Fitting a nanobody to an integration host factor-like protein

The surface this nanobody covered was made of short helical stretches and the loops linking them, with greasy side chains flanked by glutamines, serines and acidic residues. It belonged to an integration host factor-like helix-two turn-helix domain-containing protein from Actinomycetota. Every structure and every effect on binding here was computed, not measured.

The target was: MAVPVLTNEQRIAASAKAVEVRIKRAALRRQLKESQISFNDVLAVAESDDIVSGMRVVTILESLPGIGKVKAATLMETCEIAFSRRMKGLGTTQAQKLRIALNGRAS

The starting nanobody was: EVQLVESGGGLVQPGRSLTLSCAASGFTVSDYNMGWYRQAPGKQRELVAAIILIWIRYADSVKGRFTISRDNAKNSIYLQMNSLRPEDTALYYCAAREPGGDEPDYWGQGTQVTVSS

In silico complex, binder last:
């Protein structure tokens, strides 16, 4: 018996995509926290990966070791990046400011 | 001793395809960030493609034409190069970078790809 429910199929596909997005973003946050991937790597991956490019910059910063909510917000303010900014909207100058601020912190 | 050995290069006509292979020894490819780089004469070495854990990145110039892959059982990575152009002519290097590092720690000797009529 065939049950061609295009609306249901579209809803199931969208739900499956949303689950995939959540799983992959959680993995990225864990990998950042555990230093398995660097901020520079995430910048590069965001150029090729829509899931990463859609993440908020502040969420990425909060996932780095030793950077909590307050420190991440301070970095956003210092680098003049709107708090709601997503990785795909991060300008080259702003990305460079973040790289410098993060390297100076680590050294 | 760490070794990276590239193979599969050659002379091909524009529009054709090649597959490059890189066999690694002395470490497990899944523990490293693996990548392909290329260097044309007189130019700086540039990234072509990389596997960073589960994430893949490509240079803009090769997106949609090149595909990087990893075979953990063979401890190898590959570069499938389709729709080759004369501008892809270069010495292609396999490289390995420790997680969290910024630059490759190990390099292969390279395999030449020449795309010419």
């Amino acid at each position: 018996m065939a049950v061609p429910v295009l609306t249901n199929e579209q809803r199931i596909a969208a739900s499956a995509k949303a689950v995939e997005v959540r799983i992959k973003r959680a993995a990225l946050r864990r990998q950042l926290k555990e230093s398995q991937i660097s901020f520079n790597d995430v910048l590069a991956v965001a150029e090729s990966d829509d899931i990463v490019s859609g993440m908020r910059v502040v969420t990425i910063l909060e996932s780095l070791p030793g950077i909590g909510k307050v420190k991440a917000a301070t970095l956003m303010e210092t680098c003049e990046i709107a708090f709601s900014r997503r990785m795909k909207g991060l300008g080259t100058t702003q990305a460079q400011k973040l790289r410098i601020a993060l390297n100076g912190r680590a050294s | 001793e760490v070794q990276l050995v590239e193979s599969g290069g050659g002379l091909v006509q524009p529009g054709r395809s090649l597959t490059l292979s890189c066999a690694a020894s002395g470490f497990t490819v899944s523990d490293y960030n693996m990548g392909w780089y290329r260097q044309a004469p007189g130019k700086q070495r540039e990234l072509v493609a990389a596997i960073i854990l589960i994430w893949i990145r490509y240079a803009d110039s090769v997106k949609g034409r090149f595909t990087i892959s990893r075979d953990n059982a063979k401890n190898s990575i590959y570069l499938q190069m389709n729709s080759l152009r004369p501008e892809d002519t270069a010495l292609y290097y396999c490289a390995a970078r420790e997680p969290g590092g910024d630059e490759p720690d190990y390099w292969g000797q390279g395999t030449q790809v020449t795309v010419s009529s």

Numbering ran sequentially along each chain, without an antibody scheme. At the start, the binder's CDR2 supplied most contacts. Its Trp55 lay against target Lys24, Leu28, Val45, Asp49 and Val52 and hydrogen-bonded to Gln31. From CDR3, Arg97 formed a salt bridge with target Asp41. Each variant was built on the best design so far, which we will call the parent.

We began with E98R and G100T in CDR3. Seemingly, this variant's affinity was higher than the parent's, as computed, and both mutations were kept. Position 98 had no lasting contact before or after. Gly100 had brushed target Ser35 and Gln36, and threonine brushed only Ser35, so the contacts did not explain the gain.

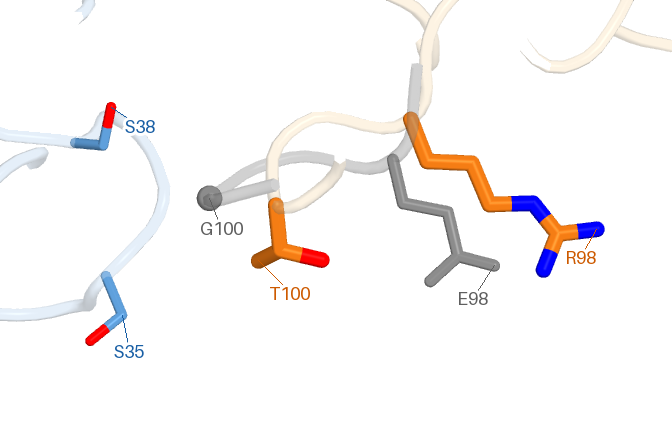
G100T and E98R near target Ser35 and Ser38, with old side chains gray, new ones orange and target residues blue. Each close-up shows one of several predicted models, with close polar atoms joined by dashes; some don't hold up in repeat predictions, and the text doesn't count them.

Consider L53W, in CDR2. Predicted affinity fell far below the parent's. Leu53 had rested against target Gln31 and Gln36, and the variant could not be placed reliably. Perhaps the indole was too bulky there.

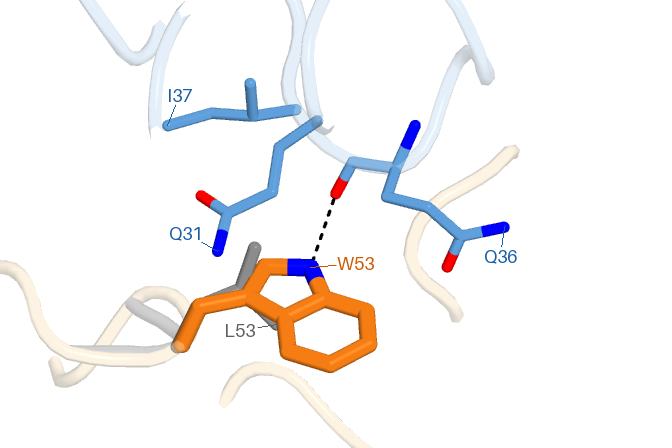
L53W with target Gln31, Gln36 and Ile37.

Incorporating W55F and P99Y was predicted to reduce affinity sharply. The mutations replaced the well-connected Trp55 and a proline that grazed target Gln36 and Asp41. No dependable binding geometry emerged, and this pair alone could not separate their effects.

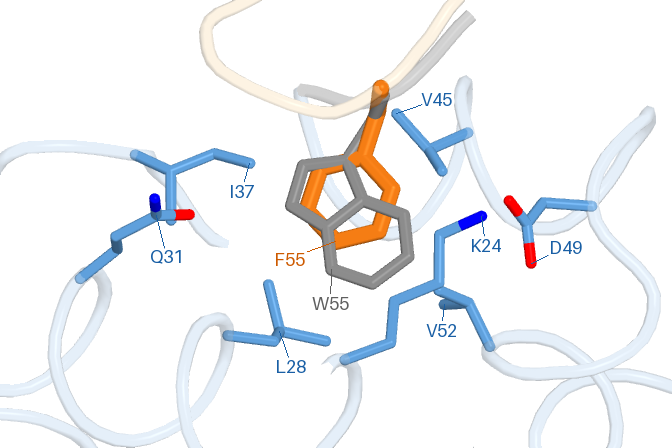
W55F with target Lys24, Leu28, Gln31 and Val45.

Applied to the parent, R57Y favored binding in the model and was carried forward. Both arginine and tyrosine lay against target Ala44. A flat ring may have covered that small helical residue better than a flexible, charged chain, although no new contact appeared.

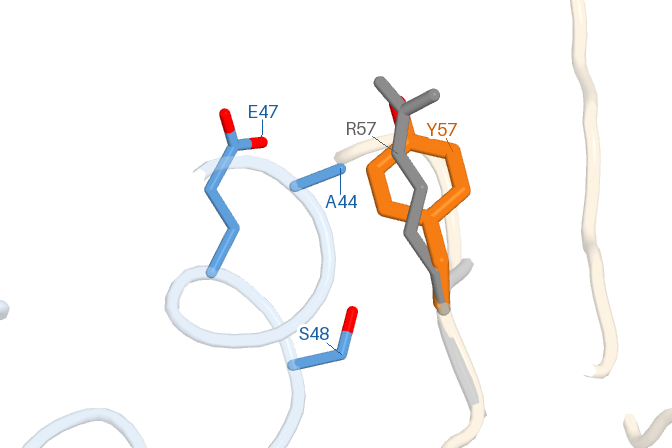
R57Y with target Ala44, Glu47 and Ser48.

With I54S and R97Y, computed affinity appeared far lower than the parent's. Ile54 had only skimmed target Gln31, whereas Arg97 had paired with target Asp41. The variant's placement was uncertain. Losing the charge pair was a plausible cause, though neither mutation was tested alone.

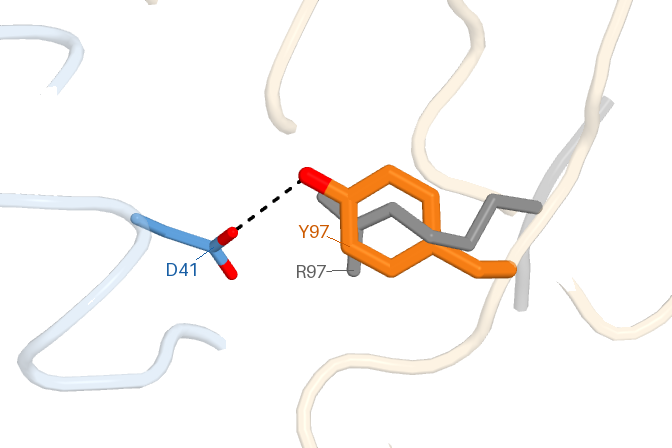
R97Y with target Asp41.

Take P99N with T100H. Modelled affinity was lowered relative to the parent. His100 hydrogen-bonded to the backbone of target Ser35 and lay against Ser35, Ile37 and Ser38, while Asn99 lost proline's light touch on Gln36 and Asp41. Giving up a loop-stiffening proline may have cost more than the new contacts returned.

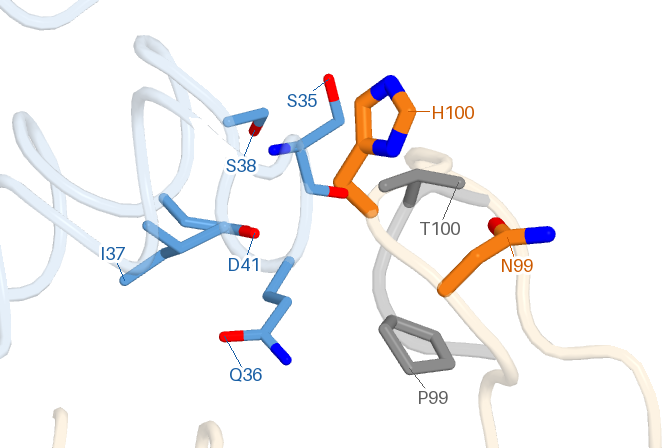
T100H and P99N with target Ser35, Gln36, Ile37, Ser38 and Asp41.

Incorporating I52V, I54N and Y57N greatly reduced predicted affinity. Yet Val52 still met target Ile37 and Asp41, Asn54 gained a hydrogen bond to Gln31, and Asn57 reached Val45 as well as Ala44. The contacts offered no clear reason, though all three mutations trimmed nonpolar surface.

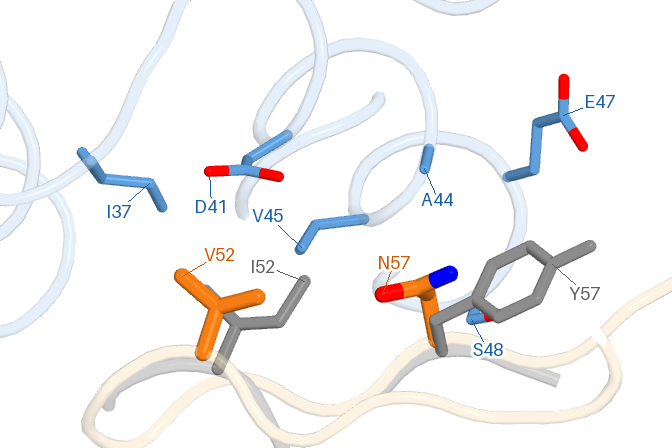
Y57N and I52V with target Ile37, Asp41, Ala44 and Val45.

Made on the parent, W55G strongly disfavored modelled binding. Glycine had no side chain to cover target Leu28, Val45 and Val52 or to bond with Gln31, and no trustworthy complex emerged. That hydrophobic patch apparently needed filling.

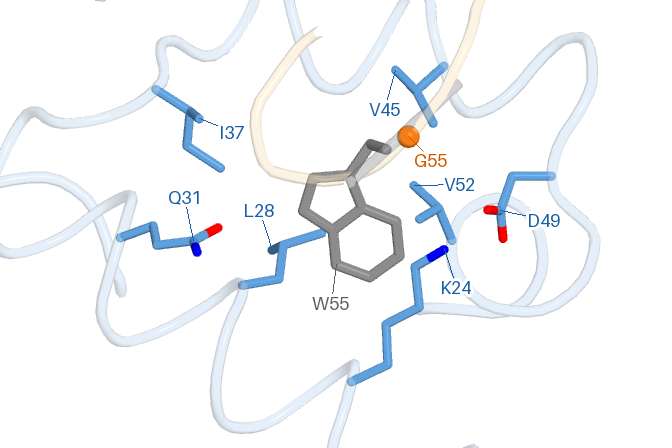
W55G with target Leu28, Gln31, Val45 and Val52.

For W55F alone, predicted affinity also seemed far below the parent's. Phenylalanine kept target Lys24, Leu28, Val45 and Val52 and added Ile37, while binder Ile52 reached Val45. But the Asp49 contact and the Gln31 hydrogen bond were gone. A phenyl ring lacks the indole's hydrogen-bond donor, which may be why staying aromatic was not enough.

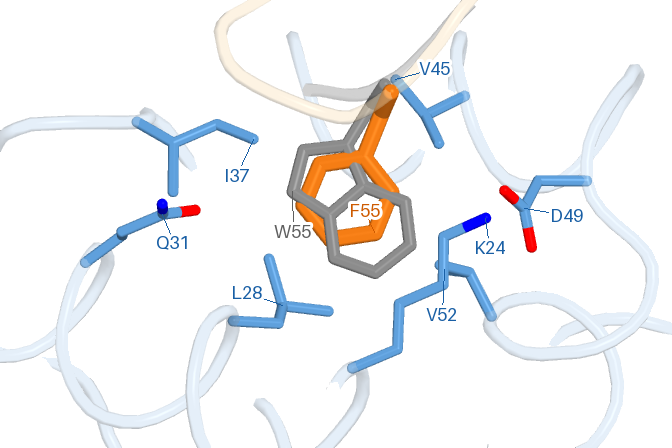
W55F with target Leu28, Gln31, Ile37 and Asp49.

Now consider W55F, Y57F and P99L together. Computed affinity dropped steeply against the parent, with no secure placement. The ring beside target Ala44 lost its hydroxyl and CDR3 lost its proline, but W55F had already produced a large loss by itself.

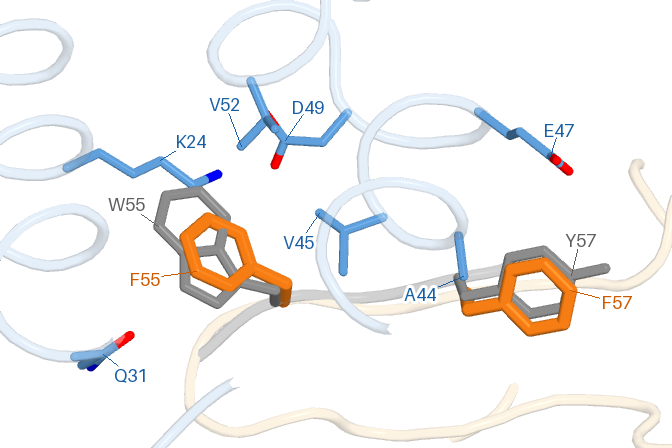
W55F and Y57F with target Lys24, Gln31, Ala44 and Val45.

Introducing W55F, I56T and Y57N was predicted to cut affinity heavily. Ile56 had grazed target Val45 and Ser48, and Tyr57 had covered Ala44. Both became smaller polar residues, and the new contacts could not be established. Again, W55F may have been enough.

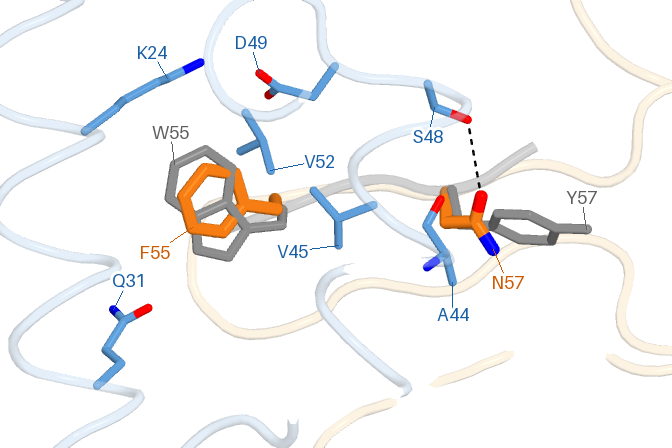
W55F and Y57N with target Gln31, Ala44, Val45 and Ser48.

Applied to the parent, I56L was about neutral for predicted binding, and Ile56 stayed. Either isomer only brushed target Val45 and Ser48, so moving the branch presumably mattered little.

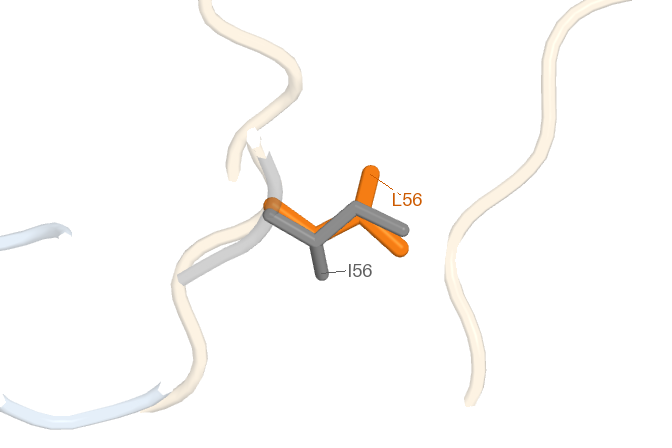
I56L, with no target residue near enough to draw.

The variant with L53F and Y57H seemingly had much lower affinity than the parent in the model. Phe53 kept target Gln31 and Gln36, and binder Pro99 settled against Gln36. His57 met target Ala44 and Glu47, hydrogen-bonding to the Ala44 backbone and to Ser48. These added contacts did not explain the loss, though, as with L53W, a ring at 53 may have fitted poorly.

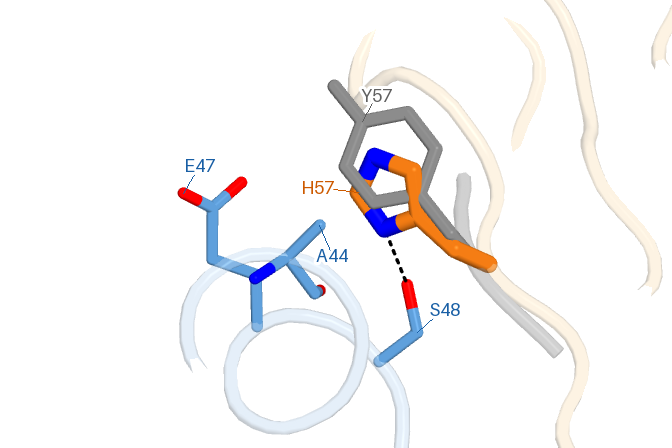
Y57H with target Ala44, Glu47 and Ser48.

Consider L53M with W55F. Expected affinity was lowered relative to the parent. Met53 kept leucine's partners, target Gln31 and Gln36. Phe55 again gained Ile37 but lost Asp49 and the Gln31 bond, and binder Ile52 again reached Val45. The loss was milder than with W55F alone, so flexible methionine may have eased the fit.

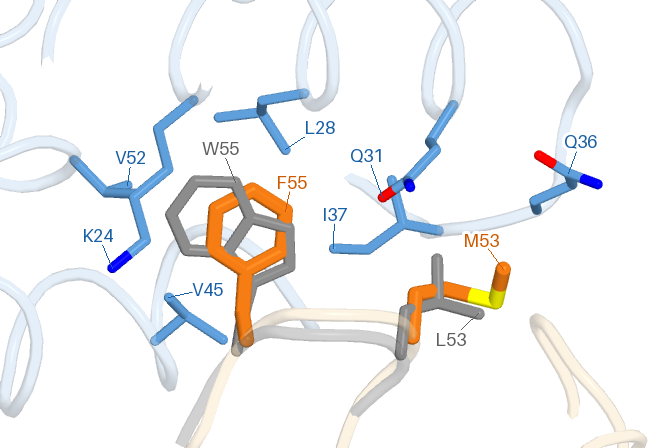
W55F and L53M with target Leu28, Gln31, Gln36 and Ile37.

Incorporating Y57T left computed affinity essentially unaltered, and Tyr57 stayed. Threonine still touched target Ala44 and added hydrogen bonds to its backbone and to Ser48. Those bonds may have made up for the missing ring.

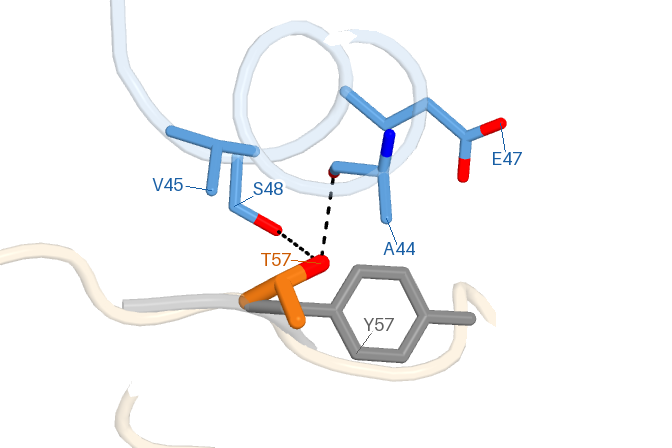
Y57T with target Ala44, Val45, Glu47 and Ser48.

Applied together, I52F, L53Y and Y58W strongly disfavored predicted binding. In the parent, Ile52 lay on target Ile37 and Asp41, Leu53 lay on Gln31 and Gln36, and the Tyr58 backbone bonded to Ser48. With all three enlarged, the binder found no convincing position, possibly through crowding.

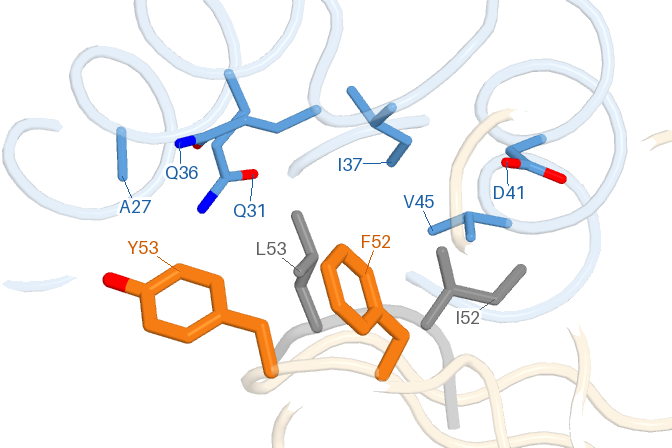
L53Y and I52F, overlaid on the parent's pose, with target Gln31, Gln36, Ile37 and Asp41.

With L53Q and W55E, modelled affinity appeared far lower than the parent's, and the bound geometry was unresolved. Glutamate would have brought a charge onto target Leu28 and Val45, near the like-charged Asp49. That seemed the likelier problem, though it was not isolated.

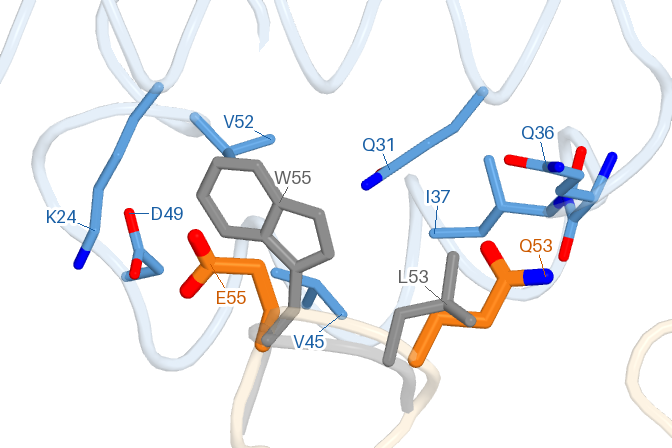
W55E and L53Q, overlaid on the parent's pose, with target Gln31, Gln36, Val45 and Asp49.

Take L53Q, W55L and T100Q. Predicted affinity was raised over the parent's, and all three were kept. Gln53 held target Gln31 and Gln36 and added Ile37. Leu55 gave up Lys24, Asp49, Val52 and the Gln31 bond, settling among the wholly aliphatic Leu28, Ile37, Val42 and Val45. Where threonine had only grazed Ser35, Gln100 bonded to its backbone and lay against Ser35 and Ser38.

The changes spread further. Binder Ile54 now pressed on target Leu28 and Gln31, and its backbone took over hydrogen bonding to Gln31. Binder Tyr58 and Lys63 lost their bonds to target Ser48 and the Glu47 backbone, respectively, while a like-charge approach between binder Asp60 and Glu47 disappeared. This resettling may explain why leucine was accepted where phenylalanine was not, but no single mutation could take the credit.

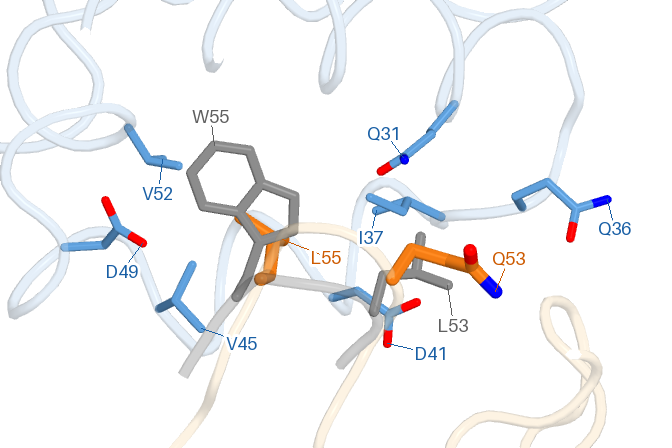
W55L and L53Q with target Gln31, Gln36, Ile37 and Val45.

Incorporating Q53M was predicted to leave affinity about the same, so Gln53 stayed. Methionine met the same target residues, Gln31, Gln36 and Ile37, suggesting that a slim, flexible shape mattered more here than the amide.

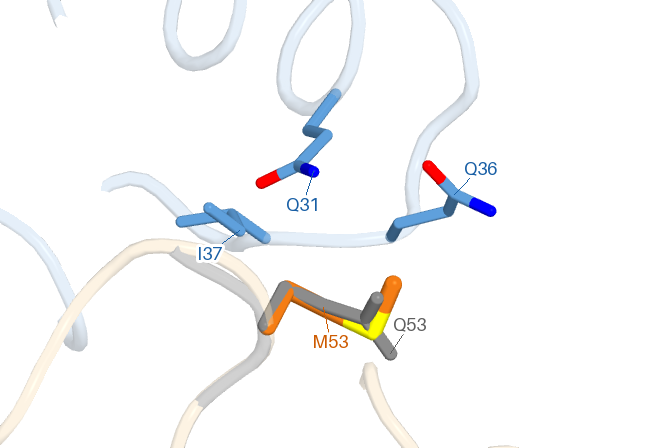
Q53M with target Gln31, Gln36 and Ile37.

The best design therefore carried L53Q, W55L, R57Y, E98R and G100Q. Its interface was modelled with confidence, and its predicted binding was far better than at the start.

Its sequence was: EVQLVESGGGLVQPGRSLTLSCAASGFTVSDYNMGWYRQAPGKQRELVAAIIQILIYYADSVKGRFTISRDNAKNSIYLQMNSLRPEDTALYYCAARRPQGDEPDYWGQGTQVTVSS

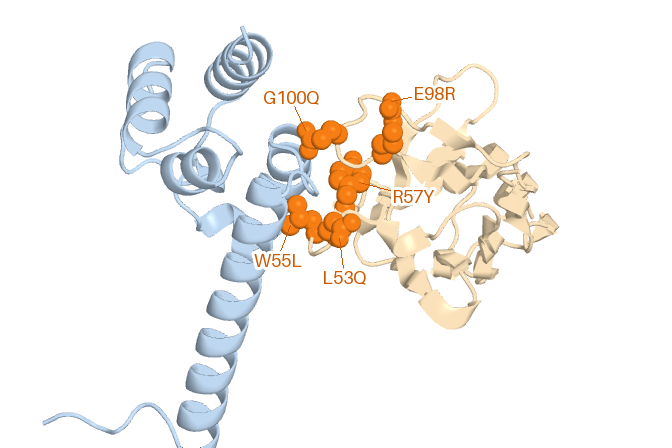
The whole final complex, with the target pale blue, the binder pale orange and side chains that differ from the start as orange spheres.

So what did this target want? The predictions favored a hydrophobic side chain at binder position 55, over target Leu28 and Val45. The best arrangement used leucine, which also reached Ile37 and Val42, with the neighboring binder Ile54 bonding to target Gln31 through its backbone. Around that core they favored flexible glutamine or methionine at 53, and tyrosine or threonine at 57 against target Ala44. The best design also kept Ile52 and the positive Arg97 at target Asp41 and Pro99 at Gln36, while Gln100 offered a hydrogen bond to the Ser35 backbone.

The predictions disfavored glycine or phenylalanine at 55 and tryptophan at 53. Less certainly, because other mutations came along, they disfavored other rings at 53, a negative charge at 55, and replacing Arg97 or Pro99. Extra hydrogen bonds did not by themselves ensure better predicted binding.